The target is a DUF5753 domain-containing protein from the bacterium Lentzea, and the sequence used here may be just one domain of it. Its binding site is mostly helical, with loops at the edges, and mixes nonpolar surface with acidic and basic side chains. The binder is an antibody Fv. All structures and binding effects described here are predicted by computation, and none has been measured.

Target sequence: MNVVHGLLQAPDYIPYVVHASSKLSADERPTVISNRIARQMTVLDGYRTVTIYMHEQALRLPVGSPEIMAEQYHHLLRLSVRPYLTIRVVPTAFGPHAGLAGDFDLLKFKKIPPIVYVESEGANVFLEDQPSVGLYDTALMSLGRAALDEAQTRKLITDIIGEEFQHGQVAEE

Starting design: VH: EVQLLESGGGLVQPGGSLRLSCAASGFTVSYYQMNWVRQAPGKGLEWVSSIENIRGNTYYADSLKGRFTISRDNSKNTLYLQMNSLRAEDTAVYYCARIRYSALGIWGQGTLVTVSS VL: QSVLTQPPSASGTPGQRVTISCTGTSSLIDGENLVSWYQQLPGTAPKLLIYGNNFRPSGVPNRFSGSKSGTSASLAISGLRSEDFADYYCGTEDYSKDRIVFGGGTRLEIK

This is the structural model for those sequences.
């Protein structure tokens, strides 16, 4: 639940999430992993301007190993400067807000109507009808008030990396 | 185990062409940003080209504009560098490298390209 | 010329500490970009030594450390050993120009 957003997961992070998040057999895991990566490539194709809201708790939940988390943090920083992608973190200190209601995305495009992207285990659904998009758009406006902007988000990620420096393998001991 | 193995280097005359290959094992090449980096004899490292994993966009050092083309063949799990209109200053060891930790974390051993009459 | 400036050489004696600097523009060093360091032993391919300004990959001794302040990044090597004789390069991704840039390299001599 509070893992890094599926569209933002590094290739080496995905296996640990797939192993922990479902009742998949060892035979099914490679397909689920490859499908998630392929979905990232399809959604983040450069023709869409994508805004992703992610809870601060996702950045603080350890997945895999410290090396896996370091790869994931740096992957987020690298993605955050892409012109087609906006990453905004909802800080824990903000408190309750409408964005706690579920896992969804509103894909906003410069030249085409917005699409609601619903991500769940084993399935992904695009919602294009106006009443459905309108409902999620209201929820995302509440998230927009709660979330850090892009620069603040990058600073938070950098600060979390720095905390690991104080307690991790990079600091002199 | 992740490995990169470059091949296709050799002696070529100015104005000639050469295609370098980088065979990847232990990972799927299309899932990661892949890079070419070169080093002229006695000189430092110079980034040549990248291909993104997400969009597949390609990027090139300004000095190489229009002469080199990076590509990949996913069925062979192989990265390529097509080099055209070669010049003496293109003489270098060419390294294939993969992104890890948002840095060039995995390197091949390099392949030597010599451009000389 | 390189947009990341390193001294062309550095030296030290065994057991001492040496620092190698890497200076760039604020958009390359002081901004959102992360600095990496590479070690190249004679006759070998480069090897990642430091990533994300100050992280060490598994297998890199803790006597190697990185830092970043203002428009400058530094690689510090404490407890110098003869096997530290190598060329050292800083590098970063310049996302504004969709390129990777390296410093000119520093040859470290051990006396």
């Amino acid at each position: 639940m509070n893992v890094v957003h599926g569209l933002l997961q590094a290739p080496d992070y995905i296996p640990y999430v797939v192993h922990a998040s479902s009742k998949l057999s060892a035979d099914e895991r490679p397909t689920v992993i490859s499908n998630r990566i392929a979905r990232q490539m399809t959604v983040l194709d450069g023709y869409r301007t994508v805004t992703i809201y992610m809870h601060e708790q996702a950045l603080r939940l350890p997945v895999g190993s410290p090396e896996i988390m370091a790869e994931q943090y740096h992957h987020l920083l690298r993605l955050s400067v892409r012109p087609y992608l906006t990453i905004r973190v909802v800080p824990t200190a903000f408190g309750p807000h409408a964005g706690l209601a579920g896992d969804f995305d509103l894909l906003k495009f410069k030249k085409i109507p917005p699409i609601v992207y619903v991500e769940s285990e084993g399935a992904n659904v695009f919602l294009e009808d106006q009443p459905s998009v309108g409902l999620y758009d209201t929820a995302l406006m509440s998230l927009g008030r709660a979330a850090l902007d892009e620069a603040q988000t990058r600073k938070l990620i950098t600060d979390i990396i720095g905390e690991e420096f104080q307690h991790g393998q990079v600091a002199e001991e | 185990e992740v490995q990169l193995l470059e091949s296709g280097g050799g002696l070529v005359q100015p104005g000639g062409s050469l295609r370098l290959s980088c065979a990847a094992s232990g990972f799927t090449v299309s899932y990661y940003q892949m890079n070419w980096v070169r080093q002229a004899p006695g000189k430092g490292l110079e980034w040549v080209s990248s291909i993104e994993n997400i969009r597949g966009n390609t990027y090139y050092a300004d000095s190489l504009k229009g002469r080199f083309t990076i590509s990949r063949d996913n069925s062979k799990n192989t990265l390529y560098l097509q080099m055209n209109s070669l010049r003496a200053e293109d003489t270098a060891v060419y390294y294939c490298a993969r992104i890890r930790y948002s840095a060039l974390g995995i390197w091949g051993q390099g392949t030597l390209v010599t451009v000389s009459s | 010329q390189s947009v990341l400036t390193q001294p062309p050489s550095a030296s030290g004696t065994p057991g001492q500490r040496v620092t190698i600097s890497c200076t760039g523009t604020s958009s390359l060093i002081d901004g959102e970009n992360l600095v990496s360091w590479y070690q190249q032993l004679p006759g070998t391919a480069p090897k990642l030594l430091i990533y994300g300004n100050n992280f060490r990959p598994s297998g890199v001794p803790n006597r190697f450390s990185g830092s970043k302040s203002g428009t400058s990044a530094s690689l510090a090597i404490s407890g110098l050993r003869s096997e530290d004789f190598a060329d050292y390069y800083c590098g970063t991704e310049d996302y504004s120009k969709d390129r990777i840039v390296f410093g000119g390299g520093t040859r470290l001599e051990i006396k």

Residues are numbered sequentially along each chain, without an antibody numbering scheme. Binder residues are marked HC (heavy chain) or LC (light chain), and unmarked residues belong to the target.

In the starting model, CDR-H1 lies against Ser34, Ile37 and Met41 and reaches the loop residues Pro11 and Asp12. CDR-H3 meets the helix bearing Glu67 and Glu71. The light chain covers His74, Arg78 and Val81 farther along that helix, and extends to Arg154 and Ile161. Each candidate is made from the working design, the best found so far, and is compared with it.

The first candidate, HC Y32N + LC G52Y, is a poorer predicted binder than the start. HC Tyr32 rests on Pro11 and hydrogen-bonds to Asp12, a double role that the shorter asparagine may be unable to fill. In CDR-L2, LC Gly52 just brushes His74, and a tyrosine may crowd that spot. The candidate cannot be placed reliably on the target, so neither explanation can be checked.

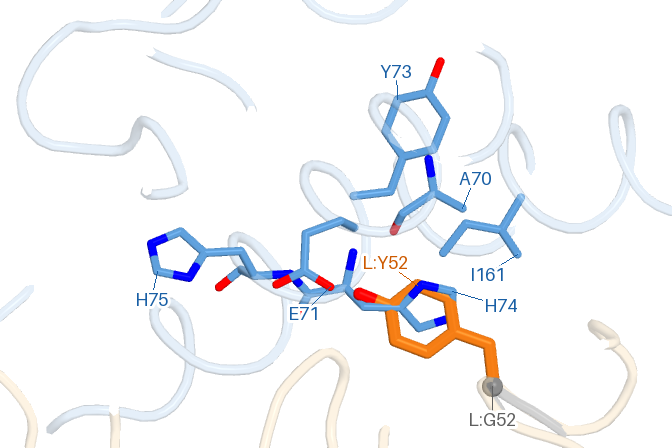
LC G52Y is shown near Ala70, Glu71, Tyr73, His74, His75 and Ile161, with the old side chain gray, the new one orange and target residues blue. Only one of the repeated predictions is pictured each time, with dashes for its possible hydrogen bonds; some don't hold up in repeat predictions, and the text doesn't count them.

With HC S30D + HC N53L, the modelled interface deteriorates. Both original residues are small and polar and only graze Met41, with HC Asn53 also close to Arg78. Added charge or nonpolar bulk may fit poorly here, but the model settles on no dependable arrangement, and such faint contacts do not explain the loss.

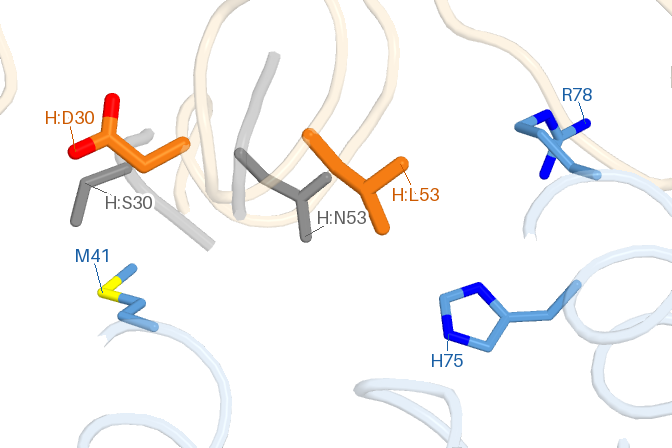
HC S30D and HC N53L are shown with Met41, His75 and Arg78.

HC Y101F + LC F55Y is expected to enhance affinity. In CDR-H3, removing the hydroxyl costs a hydrogen bond to Glu67, but HC Phe101 lies against Glu67, Ala70 and Glu71 and keeps the backbone hydrogen bond to Glu71. In CDR-L2, LC Phe55 touched His74, Ile161 and Val170, whereas LC Tyr55 contacts Ile161 and Phe165 and hydrogen-bonds to their backbone. Either ring may be better matched to its surroundings, and the pair becomes part of the working design.

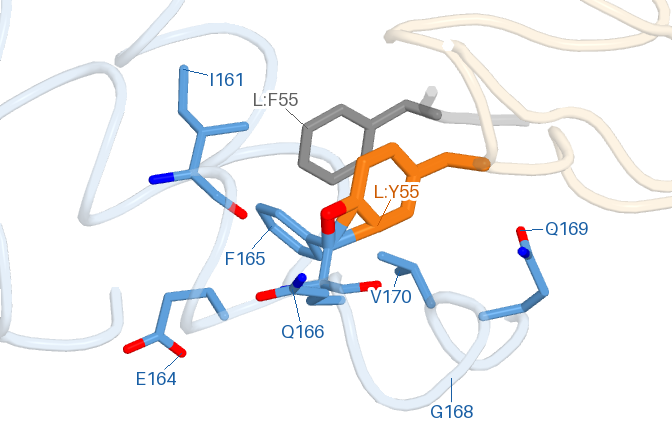
LC F55Y is shown beside Ile161, Phe165, Val170 and neighbouring target residues.

HC N57L + LC Y51P scores far above the working design. HC position 57 makes no lasting target contact with either side chain. The framework residue LC Tyr51 skimmed Ala70 in the preceding model, and the proline only skims His74.

The larger changes occur elsewhere. LC Tyr55 gains contact with Ala70 and His74 while giving up its hydrogen bond to Ile161, LC Glu32 reaches Val81, and HC Glu52 loses its salt bridge with Arg82. Removing a bulky ring may let CDR-L2 settle against the helix, although the effects of the two mutations cannot be separated. Both are carried forward.

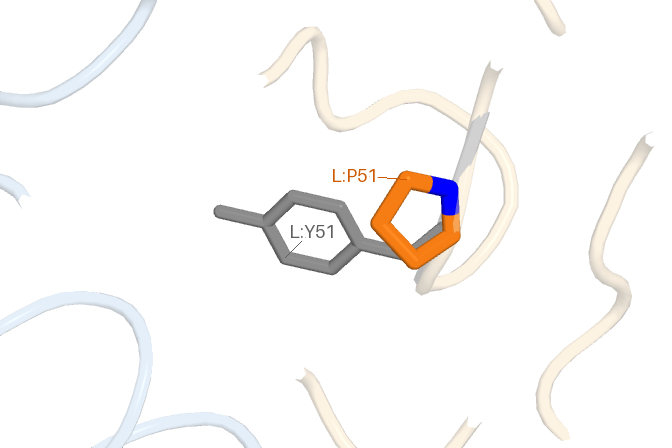
LC Y51P is shown, with no target residue near enough to be drawn.

The combination HC F101S + LC Y55N is expected to reduce affinity. Both rings had been lying on Ala70 and His74. HC Ser101 retains contact with His74 and makes backbone hydrogen bonds to Glu71 and Arg78, but LC Asn55 leaves Ala70, His74 and Phe165 and merely brushes Pro66 and Glu67. The binder shifts, gaining CDR-H2 contacts with Tyr84 but breaking the salt bridges from HC Arg98 to Asp12 and from HC Arg100 to Glu67. Small polar side chains apparently cannot replace both rings.

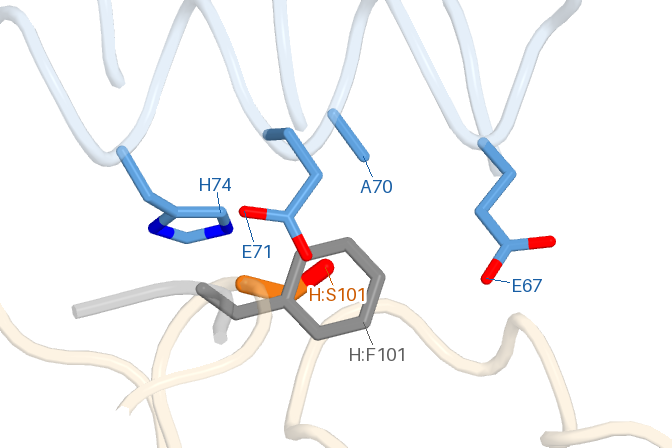
HC F101S is shown with Glu67, Ala70, Glu71 and His74.

For HC R100D + LC Y95F, the modelled interface deteriorates sharply, and no reliable binding mode emerges. HC Arg100 pairs with Glu67, so an aspartate would put one negative charge near another. LC Tyr95, in CDR-L3, leans on Val81 and Arg82 and loses only its hydroxyl. The charge reversal is the likelier cause, though it is not tested alone.

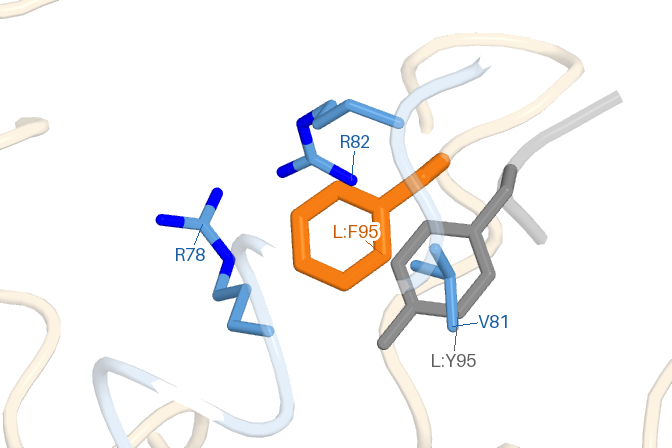
LC Y95F is shown with Arg78, Val81 and Arg82.

HC Y31N + LC P57G is a much poorer predicted binder. HC Tyr31 covers Ser34 and Ile37 with a broad surface that asparagine lacks. LC Pro57 makes only glancing contact with Glu67, but glycine could loosen CDR-L2. The candidate's position on the target is too uncertain to show which matters more.

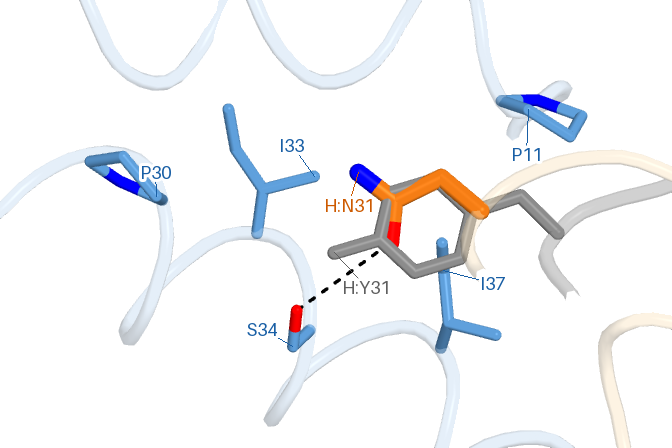
HC Y31N is shown with Pro11, Pro30, Ile33, Ser34 and Ile37.

The single mutation HC F101N scores far below the working design. The backbone hydrogen bond to Glu71 survives, but the side-chain packing against Ala70, Glu71 and His74 disappears. The binder moves, HC Arg100 parts from Glu67, and the light chain loses contacts with Leu77 and Val81. Since nothing else is mutated, the loss belongs to this position, where side-chain packing seems to steady much of the interface.

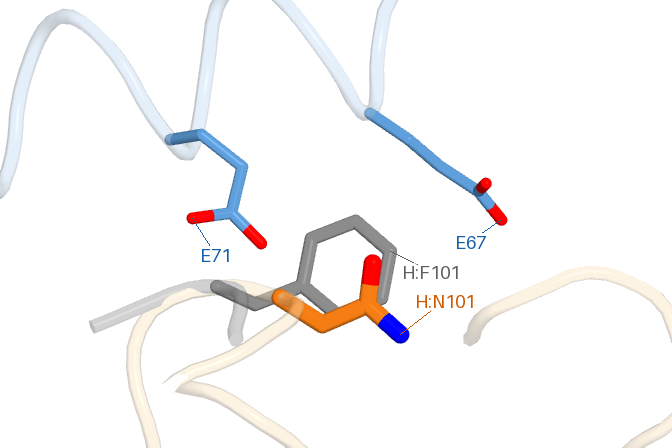
HC F101N is shown with Glu67 and Glu71.

HC Y32L + LC P51A is expected to reduce affinity. HC Leu32 still touches Pro11, but loses the tyrosine's contact with Asp12 and has no hydroxyl to hydrogen-bond to it. LC Ala51 grazes Hi­s74 just as the proline did. The contacts point to the missing Asp12 interaction, although alanine could also alter the local backbone.

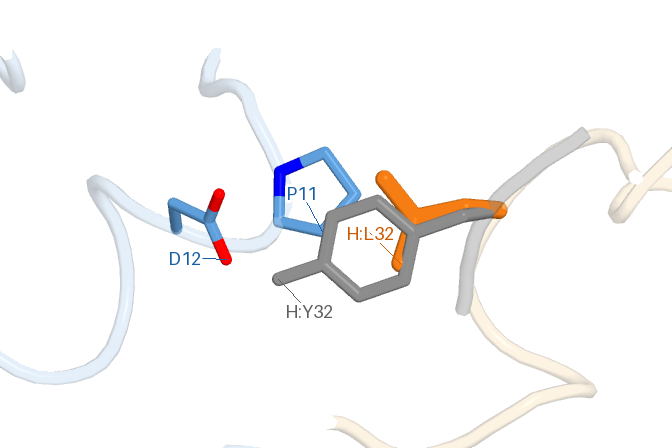
HC Y32L is shown with Pro11 and Asp12.

HC R100Y + LC S58T scores far below the working design. Both original residues engage Glu67, HC Arg100 through a salt bridge and LC Ser58 through a hydrogen bond. Tyrosine has no positive charge to offer, while threonine keeps a hydroxyl but adds a branch. No trustworthy complex is predicted. Together with the aspartate variant, this suggests that HC position 100 needs its charge, and that avoiding repulsion is not enough.

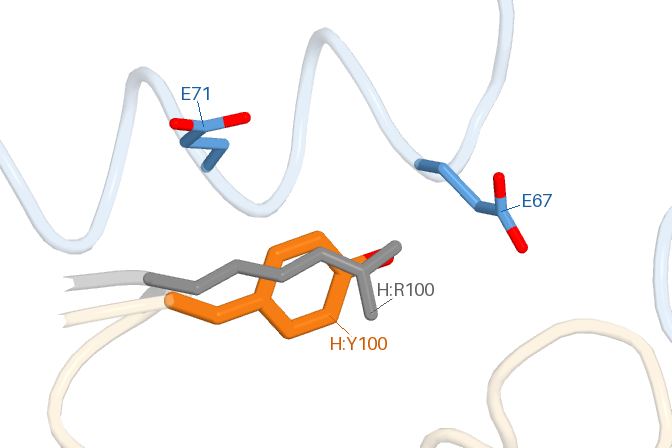
HC R100Y is shown with Glu67 and Glu71.

HC F101L leaves predicted binding about the same, and the working design keeps its phenylalanine. Leucine reproduces the contacts with Ala70, Glu71 and His74, along with the backbone hydrogen bond. The comparison with asparagine is instructive, because the two side chains have similar shapes but differ in polarity. This patch appears to need nonpolar bulk, with no requirement for an aromatic ring.

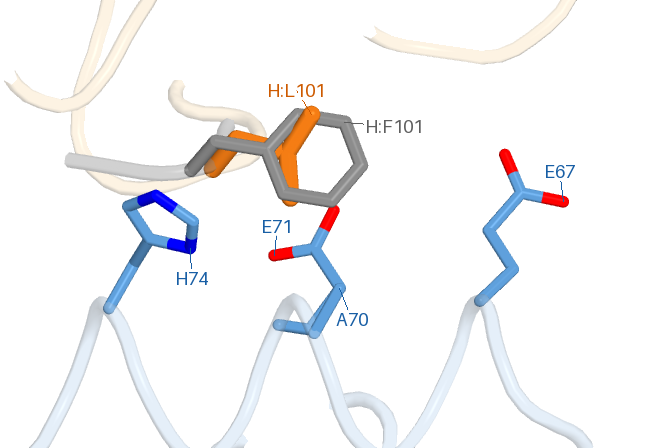
HC F101L is shown with Glu67, Ala70, Glu71 and His74.

With HC Y31W + LC G52Q, the modelled interface deteriorates greatly. HC Trp31 adds Ile33 to the tyrosine's contacts with Ser34 and Ile37. LC Gln52, replacing the glycine beside His74, lies against Glu67 and Ala70 and hydrogen-bonds to the Glu67 backbone. But the binder shifts: HC Ser102 loses its hydrogen bond to the His74 backbone, and light-chain contacts with Leu77 and Val81 are lost. Either larger side chain may gain local contacts by pushing the rest of the binder out of place.

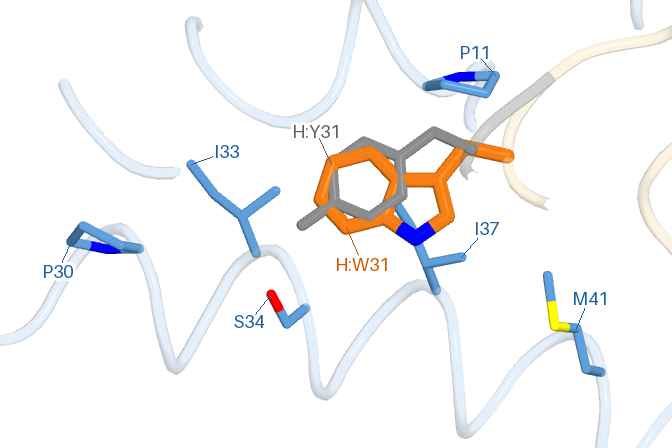
HC Y31W is shown with Pro11, Pro30, Ile33, Ser34, Ile37 and Met41.

HC Q33D is a better predicted binder and becomes the working design. This CDR-H1 glutamine hydrogen-bonded to Arg78, and the aspartate forms a salt bridge with it. The gain belongs to this mutation alone, and probably comes from giving the arginine a partner of opposite charge.

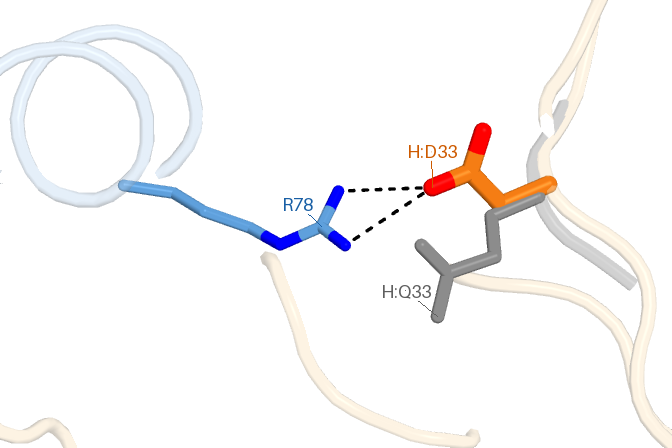
HC Q33D is shown with Arg78.

LC Y55K + LC Y95L is expected to reduce affinity substantially. LC Lys55 abandons the tyrosine's place against Ala70, His74 and Phe165 and makes only slight contact with Ile161 and Glu164. LC Leu95 keeps Val81 and adds Arg78. The binder is displaced, restoring the salt bridge from HC Glu52 to Arg82 but pulling HC Ser102 away from His74 and Arg78. Loss of the ring at LC position 55 is a plausible cause, though the leucine may contribute.

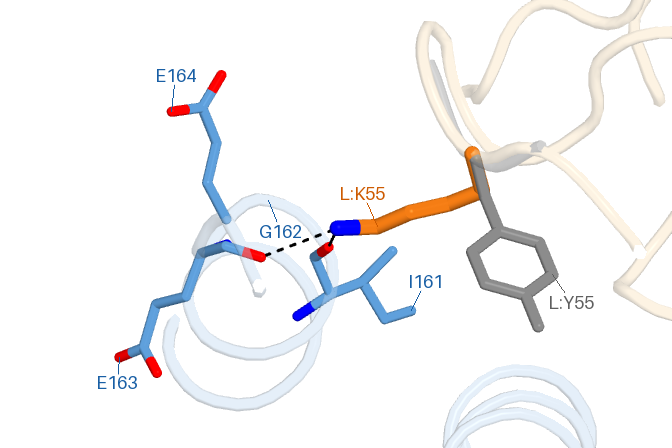
LC Y55K is shown with Ile161, Gly162, Glu163 and Glu164.

LC P51Y + LC Y55K scores below the working design. The proline has no persistent target contact here, and the restored LC Tyr51 occupies Ala70 and His74. LC Lys55 lies along Ile161, Glu164 and Phe165, hydrogen-bonding to the Glu164 backbone. Meanwhile, LC Leu34 leaves Leu77, LC Glu32 leaves Val81 and LC Arg56 leaves Phe165. Covering Ala70 and His74 from a different position seems not to preserve the wider fit.

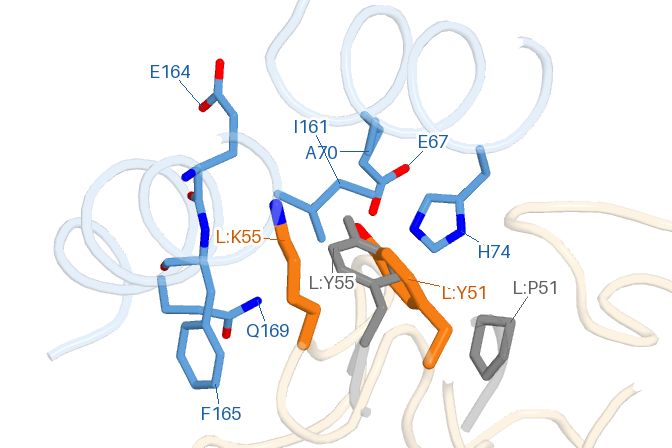
LC P51Y and LC Y55K are shown with Glu67, Ala70, His74, Ile161, Glu164, Phe165 and Gln169.

HC N53H + LC Y55K is a poorer predicted binder. HC His53 brushes Pro11 and His75 as well as Met41, which the asparagine already grazed. LC Lys55 keeps Ala70 but loses His74 and Phe165, and new hydrogen bonds from CDR-H3 to His74 do not offset the changes. Lysine at this position accompanies a predicted loss with each partner mutation, suggesting that a flexible chain is a poor substitute for the ring.

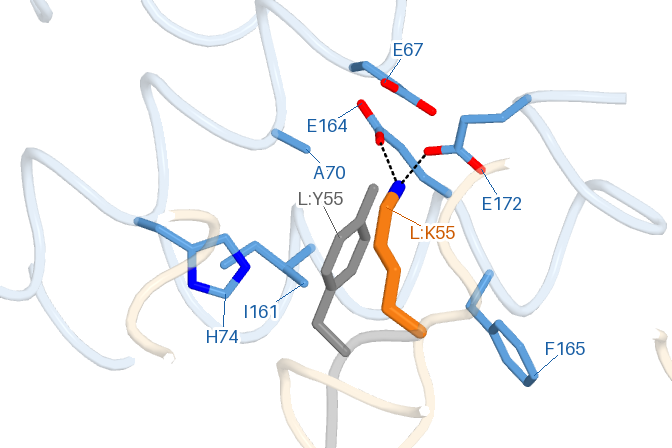
LC Y55K is shown with Glu67, Ala70, His74, Ile161, Glu164, Phe165 and Glu172.

The best design overall carries HC Q33D + HC N57L + HC Y101F + LC Y51P + LC F55Y. It scores far above the start, and its interface is predicted with confidence.

Final design: VH: EVQLLESGGGLVQPGGSLRLSCAASGFTVSYYDMNWVRQAPGKGLEWVSSIENIRGLTYYADSLKGRFTISRDNSKNTLYLQMNSLRAEDTAVYYCARIRFSALGIWGQGTLVTVSS VL: QSVLTQPPSASGTPGQRVTISCTGTSSLIDGENLVSWYQQLPGTAPKLLIPGNNYRPSGVPNRFSGSKSGTSASLAISGLRSEDFADYYCGTEDYSKDRIVFGGGTRLEIK

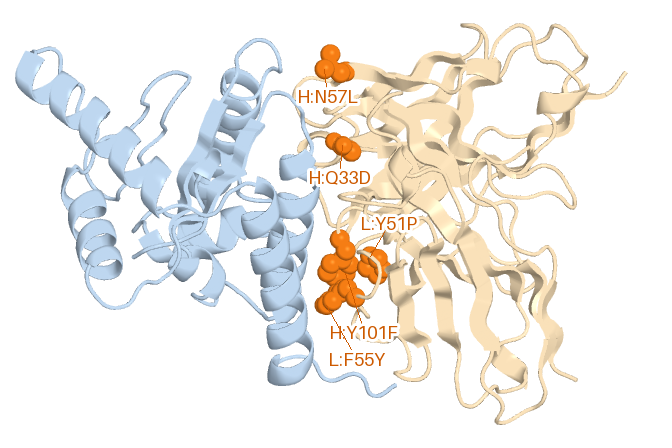
The whole final complex is shown with the target pale blue, the binder pale orange and the side chains that differ from the start as orange spheres.

The predictions favor a binder that covers the helix around Ala70, Glu71 and His74 and pairs with the charges on either side. The clearest preferences, from single mutations, are phenylalanine or leucine at HC position 101 and aspartate at HC position 33, facing Arg78. Paired mutations give less direct support for HC Arg100 opposite Glu67, LC Tyr55 across Ala70, His74 and Phe165, HC Tyr31 on Ser34 and Ile37, and HC Tyr32 on Pro11 and Asp12. LC Pro51 and HC Leu57 are favored as a pair, despite making little direct contact.

The final model also pairs HC Arg98 with Asp12, LC Glu93 with Arg78 and LC Glu32 with Arg154, though these positions are never varied. The predictions argue against small polar residues at HC position 101, lysine or asparagine at LC position 55, and removal of the positive charge facing Glu67. They also advise caution with added bulk at HC position 31 or LC position 52, where new local contacts can come at the expense of the overall fit.